# Designing a nanobody against a YCII-related domain

A tyrosine on a β-strand, offering both an aromatic ring and a hydrogen-bonding group, marked the site on this target, a YCII-related domain-containing protein from Tremellomycetes. Around it lay hydrophobic side chains, glutamates and arginine-bearing loops.

Target sequence: MPRFLCYCPDYPDSLEKRFSVRPQHLVAAKADLDSGVQSAQPPLCVHGVPFLPRIGTKQRDAVLPEGTPNIAGSFMIYRFDSIEECWARLKADVYWTAGVWDKERMEVEELIG

Starting nanobody: QVQLVESGGGLVQAGGTLKLSCAASGSLSSSVLIAWYRQAPGKQRELVASIILGIDTAYADSVKGRFTISKDNAENTLYLRMNSLKPEDTAVYYCKAIRITSEGLYRYWGQGTQVTVSS

All structures and effects on binding came from a prediction model, so they are presumably reasonable guesses rather than measurements. Numbering runs sequentially along each chain, without an antibody scheme.

Initially, the binder's third complementarity-determining region (CDR3) lay against target Tyr7 and reached target Arg54, Arg105, Glu107 and Glu109. CDR1, CDR2 and the framework covered target Phe75, Ile77, Leu111 and Ile112. Each design was built from, and compared with, the best so far, called the reference.

## 1. Asp56Leu and Glu103Gln

Asp56 in CDR2 packed against and hydrogen-bonded to target His47, while Glu103 in CDR3 formed a salt bridge with target Arg54. Replacing both was predicted to be strongly deleterious. The binder could not be placed reliably, leaving no contacts to explain the loss or apportion it between the substitutions.

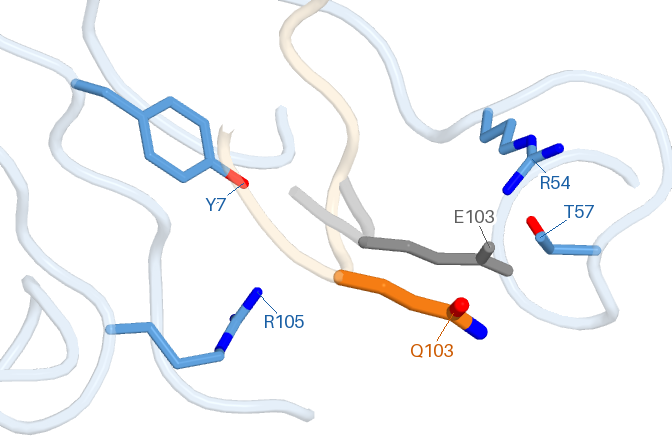
Glu103Gln near target Tyr7, Arg54 and Arg105, with the old side chain gray, the new orange and target residues blue. These views use one predicted model apiece and draw its polar contacts as dashes; the text counts only contacts that most of the models share.

## 2. Thr101Asn

Thr101 in CDR3 rested against target Arg54, its backbone hydrogen-bonding to target Tyr7. With asparagine, the binder was predicted to bind more tightly, and it became the reference. The unchanged contacts did not explain the gain; perhaps an unbranched β-carbon suited the loop's conformation.

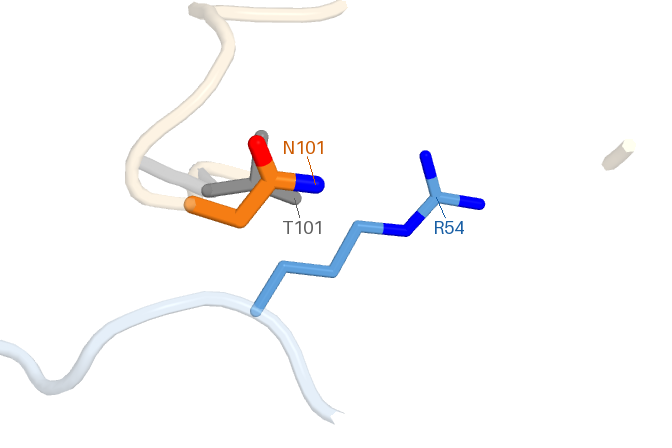
Thr101Asn beside target Arg54.

## 3. Ser50Gln

Ser50 in CDR2 only grazed target Arg3. The modelled interface improved with glutamine, which was carried forward. Gln50 packed against target Ile112 and hydrogen-bonded to its backbone, probably because the longer side chain could span the gap. Binder Ala58 also met Ile112, although binder Asp56 stopped packing against target His47.

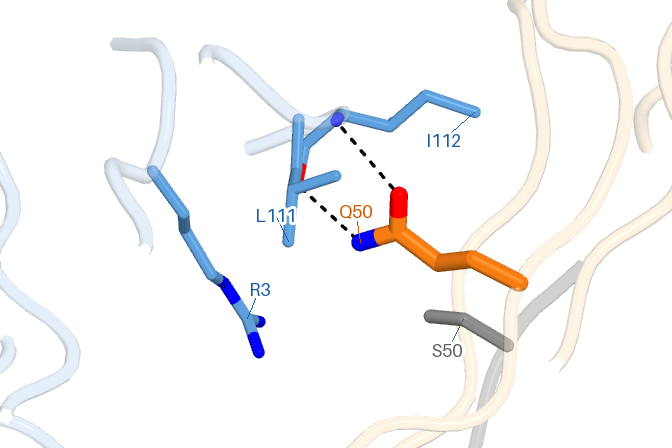
Ser50Gln with target Arg3, Leu111 and Ile112.

## 4. Ile52Leu

Ile52 in CDR2 lay against target Ile77 and Leu111. Exchanging it for its isomer was predicted to be neutral, so the reference stood. Leucine kept the same partners, suggesting that this hydrophobic patch accepted either branching pattern.

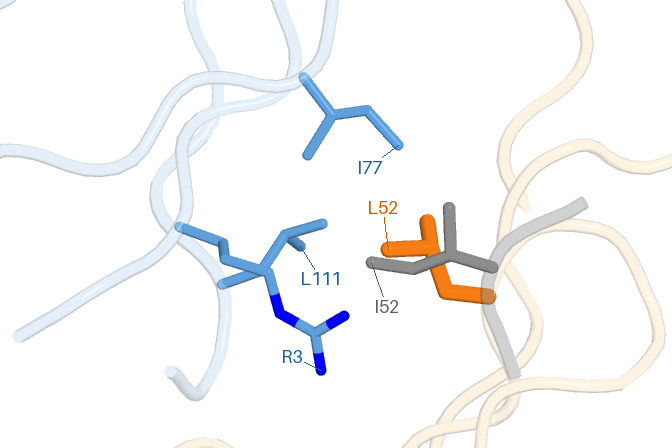
Ile52Leu with target Arg3, Ile77 and Leu111.

## 5. Ile52Phe and Ser102Thr

Binder Ile52 touched target Ile77 and Leu111. Ser102 in CDR3 sat against target Pro53, hydrogen-bonding to the backbone of target Arg54 and, through its own backbone, to target Arg105. The design came out far behind in the prediction.

Phe52 kept its partners, but Thr102 merely packed against Arg54, without serine's hydrogen bonds. The added methyl group may have crowded the target loop, although phenylalanine could also have contributed.

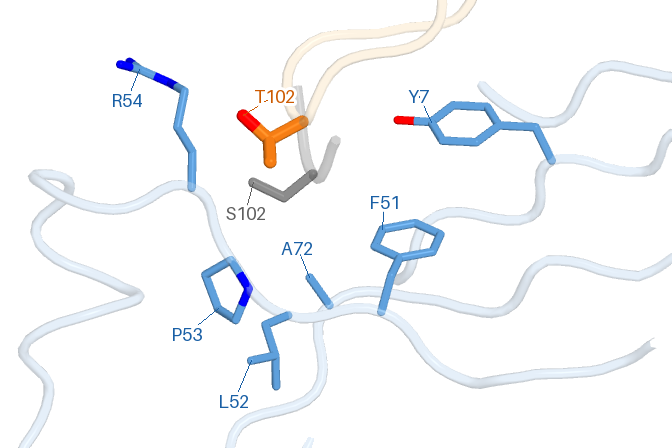
Ser102Thr among target Phe51, Pro53 and Arg54.

## 6. Ile34Val

Ile34 in CDR1 had no persistent contact with the target. Shortening it left predicted binding about the same, and isoleucine was retained. Valine likewise stayed clear of the interface, which probably explained the indifference.

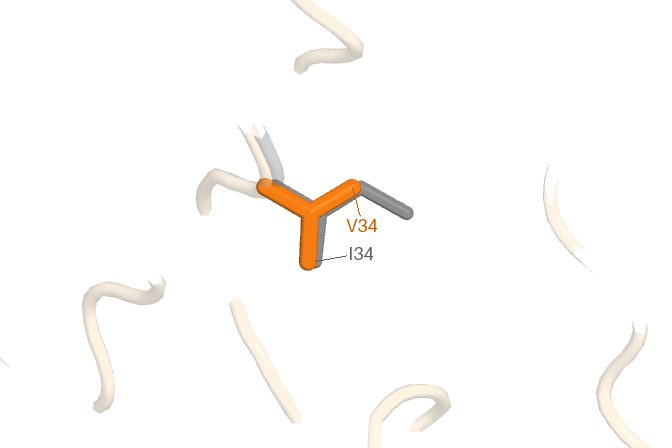
Ile34Val, with no target residue near enough to draw.

## 7. Glu103Tyr

Binder Glu103 packed and paired its charge with target Arg54, while its backbone hydrogen-bonded to target Arg105. Tyrosine came out level in the prediction and was not adopted. It lay against target Arg54 and Thr57, so broader packing may have offset the lost polar contacts.

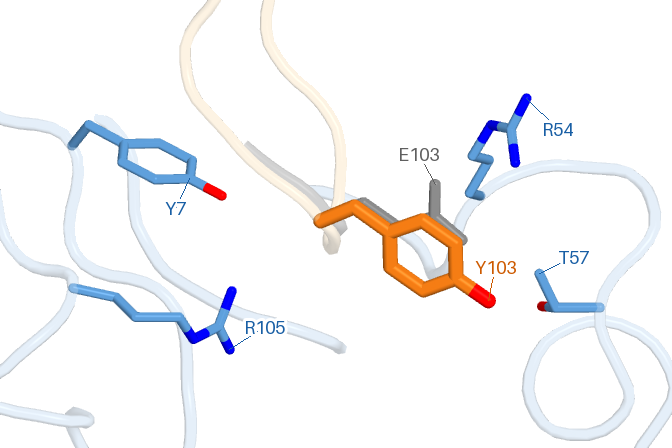
Glu103Tyr near target Arg54, Thr57 and Arg105.

## 8. Gln50Ser and Ser102Ala

Binder Gln50 held target Ile112, and binder Ser102 engaged target Pro53, Arg54 and Arg105. With both trimmed, the nanobody was predicted to bind far more weakly.

Ser50 lost Ile112, while Ala102 kept only the backbone hydrogen bond to Arg105. Undoing design 3 presumably accounted for some of the loss, and removing the hydroxyl at 102 may have added to it.

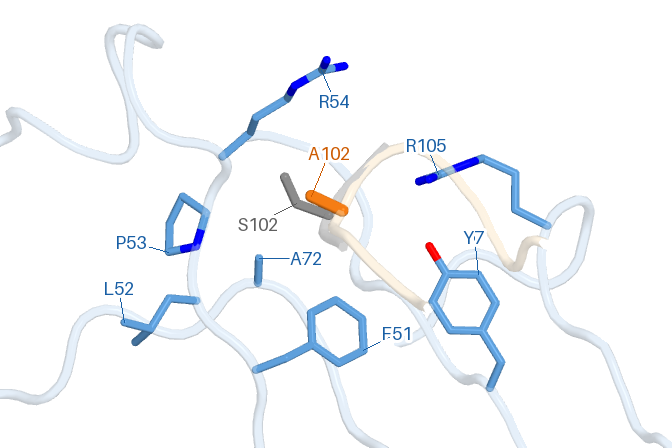
Ser102Ala among target Pro53, Arg54 and Arg105.

## 9. Tyr59Ser

Tyr59 in CDR2 made only glancing contact with target Ile112. The substitution was predicted to be neutral and was set aside. Serine was equally peripheral, suggesting that the ring had contributed little.

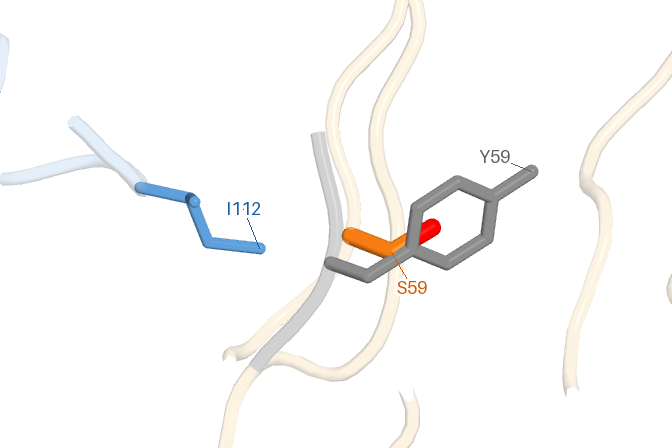
Tyr59Ser beside target Ile112.

## 10. Asp56Ala and Ser102Phe

In the reference, binder Asp56 formed a salt bridge with target Arg3, and binder Ser102 nestled against target Pro53 and Arg54. The modelled interface deteriorated sharply.

Ala56 gave up the salt bridge. Phe102 leaned on Arg54 and still bonded to target Arg105, but lost Pro53 and the hydrogen bond to the Arg54 backbone. The ring was plausibly too large for serine's niche, though the two effects could not be separated.

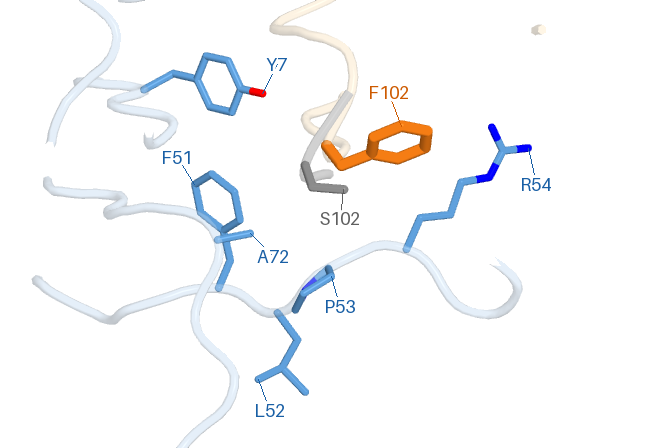
Ser102Phe among target Phe51, Pro53 and Arg54.

## 11. Leu53Arg

Leu53 in CDR2 contacted target His47 and Phe75. Arginine was predicted to bind about as tightly, and the reference was unchanged. It preserved the packing and added a hydrogen bond to His47, whose value may have been cancelled by the cost of partly burying a charge.

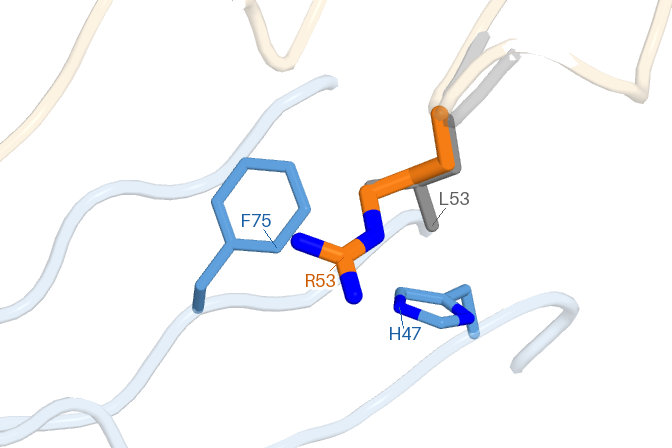
Leu53Arg with target His47 and Phe75.

## 12. Gly104Arg

Gly104 in CDR3 hydrogen-bonded through its backbone to target Tyr7. The prediction put arginine neither ahead nor behind, so glycine stayed. The bond persisted, and the new side chain, finding no partner, probably faced solvent.

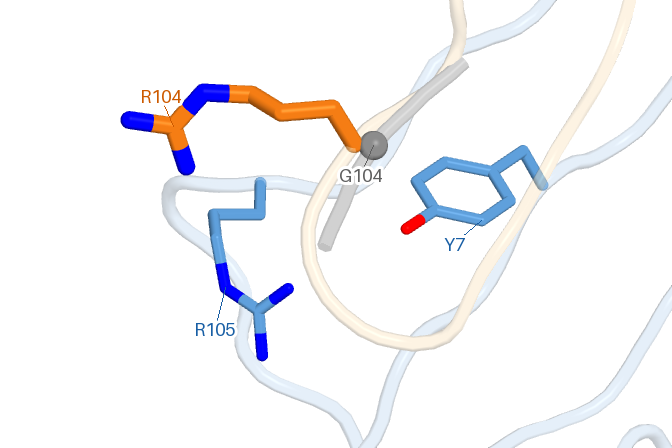
Gly104Arg near target Tyr7 and Arg105.

## 13. Ile52Pro and Gly104Phe

Binder Ile52 covered target Ile77 and Leu111, while the backbone of binder Gly104 bonded to target Tyr7. Together the substitutions were predicted to be neutral, and neither was kept.

Pro52 retained only Leu111, and Phe104 preserved the backbone bond. Binder Ile55 gained target Arg3 and Val46 as binder Asp56 lost its salt bridge, suggesting that CDR2 had traded contacts of similar worth.

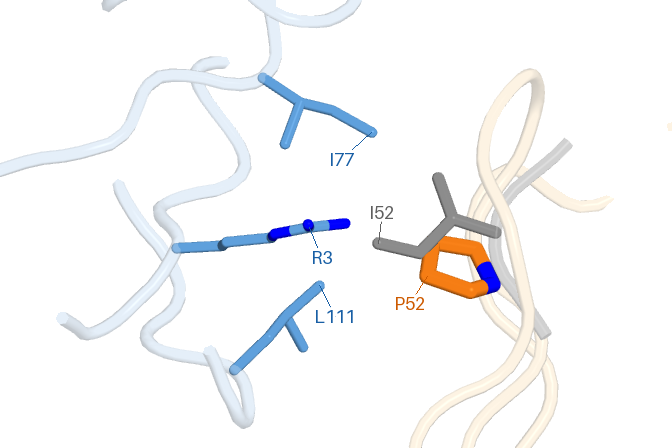
Ile52Pro with target Arg3, Ile77 and Leu111.

## 14. Asp56Asn and Ile100Tyr

Binder Asp56 paired with target Arg3, and Ile100 in CDR3 sat among target Tyr7, Phe51 and Phe75. This design came out ahead in the prediction and became the reference.

Asn56 scarcely reached Arg3, while Tyr100 kept the aromatic partners. The backbone of binder Ser102 gained a hydrogen bond to Tyr7, and binder Leu53 took over target Ile77 from binder Ile52. A ring may have filled the aromatic cluster better, but neither substitution was tested alone.

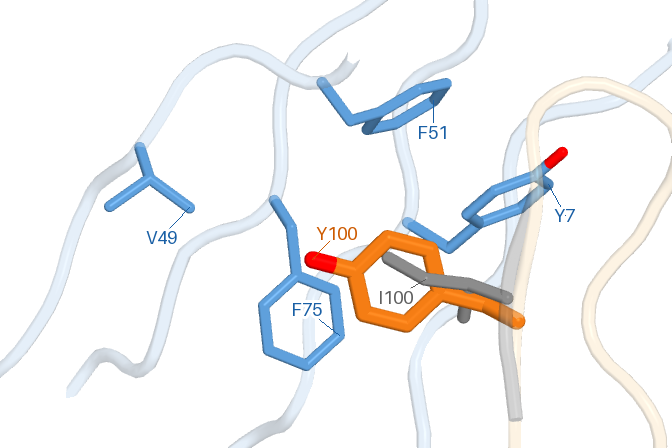
Ile100Tyr among target Tyr7, Val49, Phe51 and Phe75.

## 15. Arg107Leu

Arg107 in CDR3 formed salt bridges with target Glu107 and Glu109. The leucine variant was predicted to bind more weakly. It touched Glu109 but offered no positive charge, which this acidic stretch of strand appeared to favor.

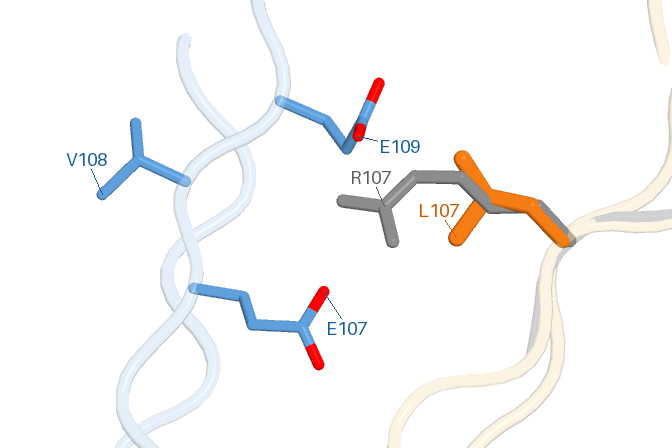
Arg107Leu facing target Glu107, Val108 and Glu109.

## 16. Leu33Pro

Leu33 in CDR1 rested on target Leu111. Proline was predicted to be deleterious. It still touched Leu111, and packing was gained elsewhere, so the contacts did not explain the result. Proline's constrained backbone and missing amide hydrogen may have strained the binder.

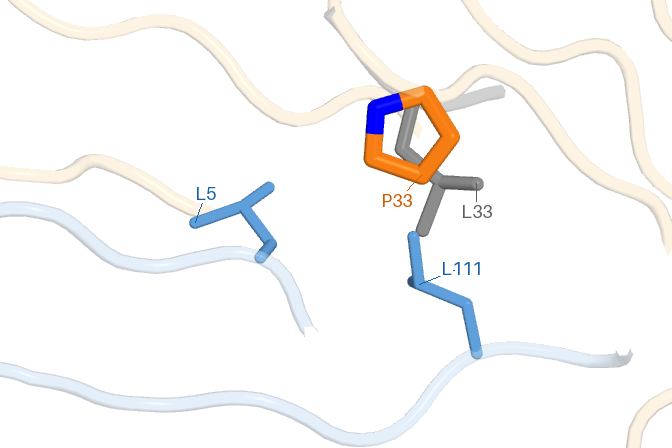
Leu33Pro with target Leu5 and Leu111.

## 17. Asn101Phe and Ser102Trp

Binder Asn101 contacted target Tyr7 and Arg54, while binder Ser102 now engaged both, along with target Phe51, Pro53 and Arg105. The aromatic pair fell far behind in the prediction.

Phe101 kept its contacts, but Trp102 lay against target Pro12 and Arg105, and binder Glu103 lost its partners. Tryptophan probably could not fit where serine had, although its effect was not isolated.

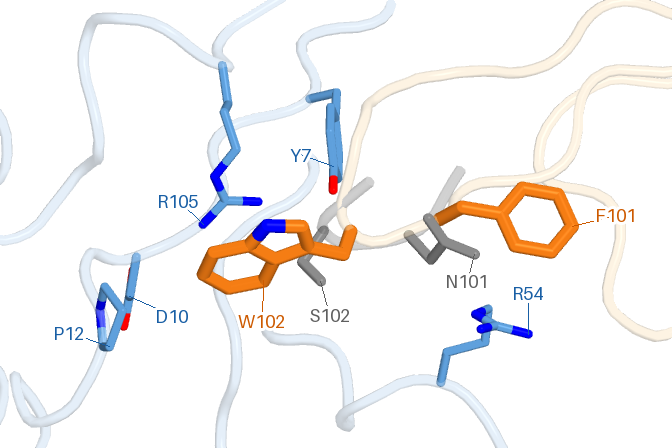
Ser102Trp and Asn101Phe near target Tyr7, Pro12, Arg54 and Arg105, with the old binder laid onto the new pose.

## 18. Glu103Asp

Binder Glu103 reached target Arg54 with its side chain and target Arg105 with its backbone. Removing one methylene group was predicted to be strongly deleterious.

Asp103 made no lasting contact, and neighboring Ser102 lost target Tyr7 and Phe51. Because uncharged tyrosine had been tolerated in an earlier reference, reach seemed to matter more than charge.

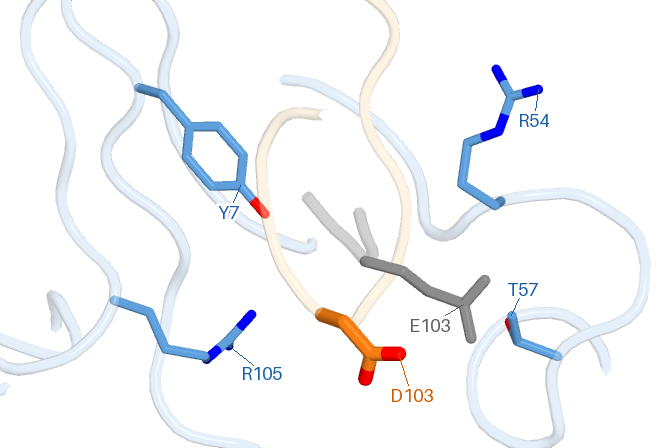
Glu103Asp near target Tyr7, Arg54 and Arg105.

## 19. Gly104Lys

Binder Gly104 still offered its backbone to target Tyr7. With lysine, the modelled interface deteriorated greatly.

The hydrogen bond survived, but binder Leu53 lost target His47 and binder Ala58 lost target Ile112, while other packing appeared. These shifts did not clearly explain the drop. Arginine and phenylalanine had been tolerated before design 14, so the loop may since have become less accommodating.

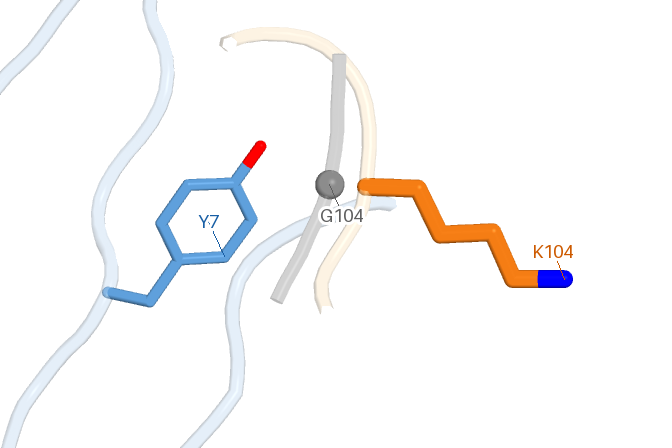
Gly104Lys beside target Tyr7.

## The resulting nanobody

Design 14 was the best overall, carrying Ser50Gln, Asp56Asn, Ile100Tyr and Thr101Asn. It was predicted to bind far more tightly than the starting nanobody, with a confidently modelled interface.

Final sequence: QVQLVESGGGLVQAGGTLKLSCAASGSLSSSVLIAWYRQAPGKQRELVAQIILGINTAYADSVKGRFTISKDNAENTLYLRMNSLKPEDTAVYYCKAIRYNSEGLYRYWGQGTQVTVSS

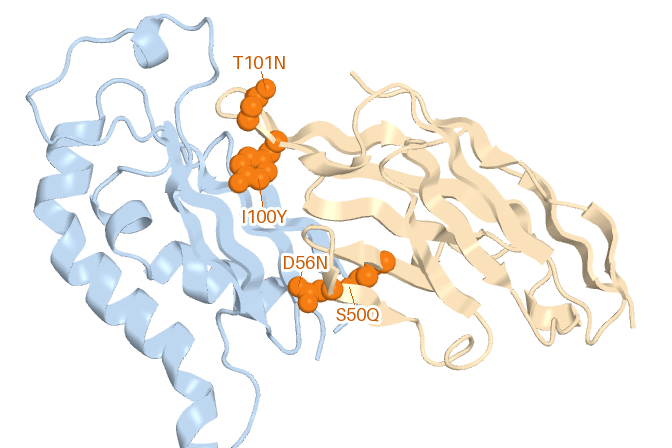
The final complex, with the target pale blue, the binder pale orange and the substituted side chains as orange spheres.

## What this target wanted from a binder

The predictions favored a CDR3 whose backbone hydrogen-bonded to target Tyr7. On the binder, this went with tyrosine at 100 in the aromatic cluster, asparagine at 101, a small hydroxyl-bearing serine at 102, a side chain at 103 long enough to reach target Arg54, and a positive charge at 107 facing the glutamates. Outside CDR3, they favored glutamine at 50 to reach target Ile112 and leucine at 33 against target Leu111. Binder positions 34, 53 and 59 tolerated the replacements tried, and 52 accepted leucine.

The predictions disfavored proline at 33, aspartate at 103, lysine at 104 and leucine at 107. Every design replacing binder Ser102 fell far behind, and although each carried a second substitution, keeping that serine appeared the safest course.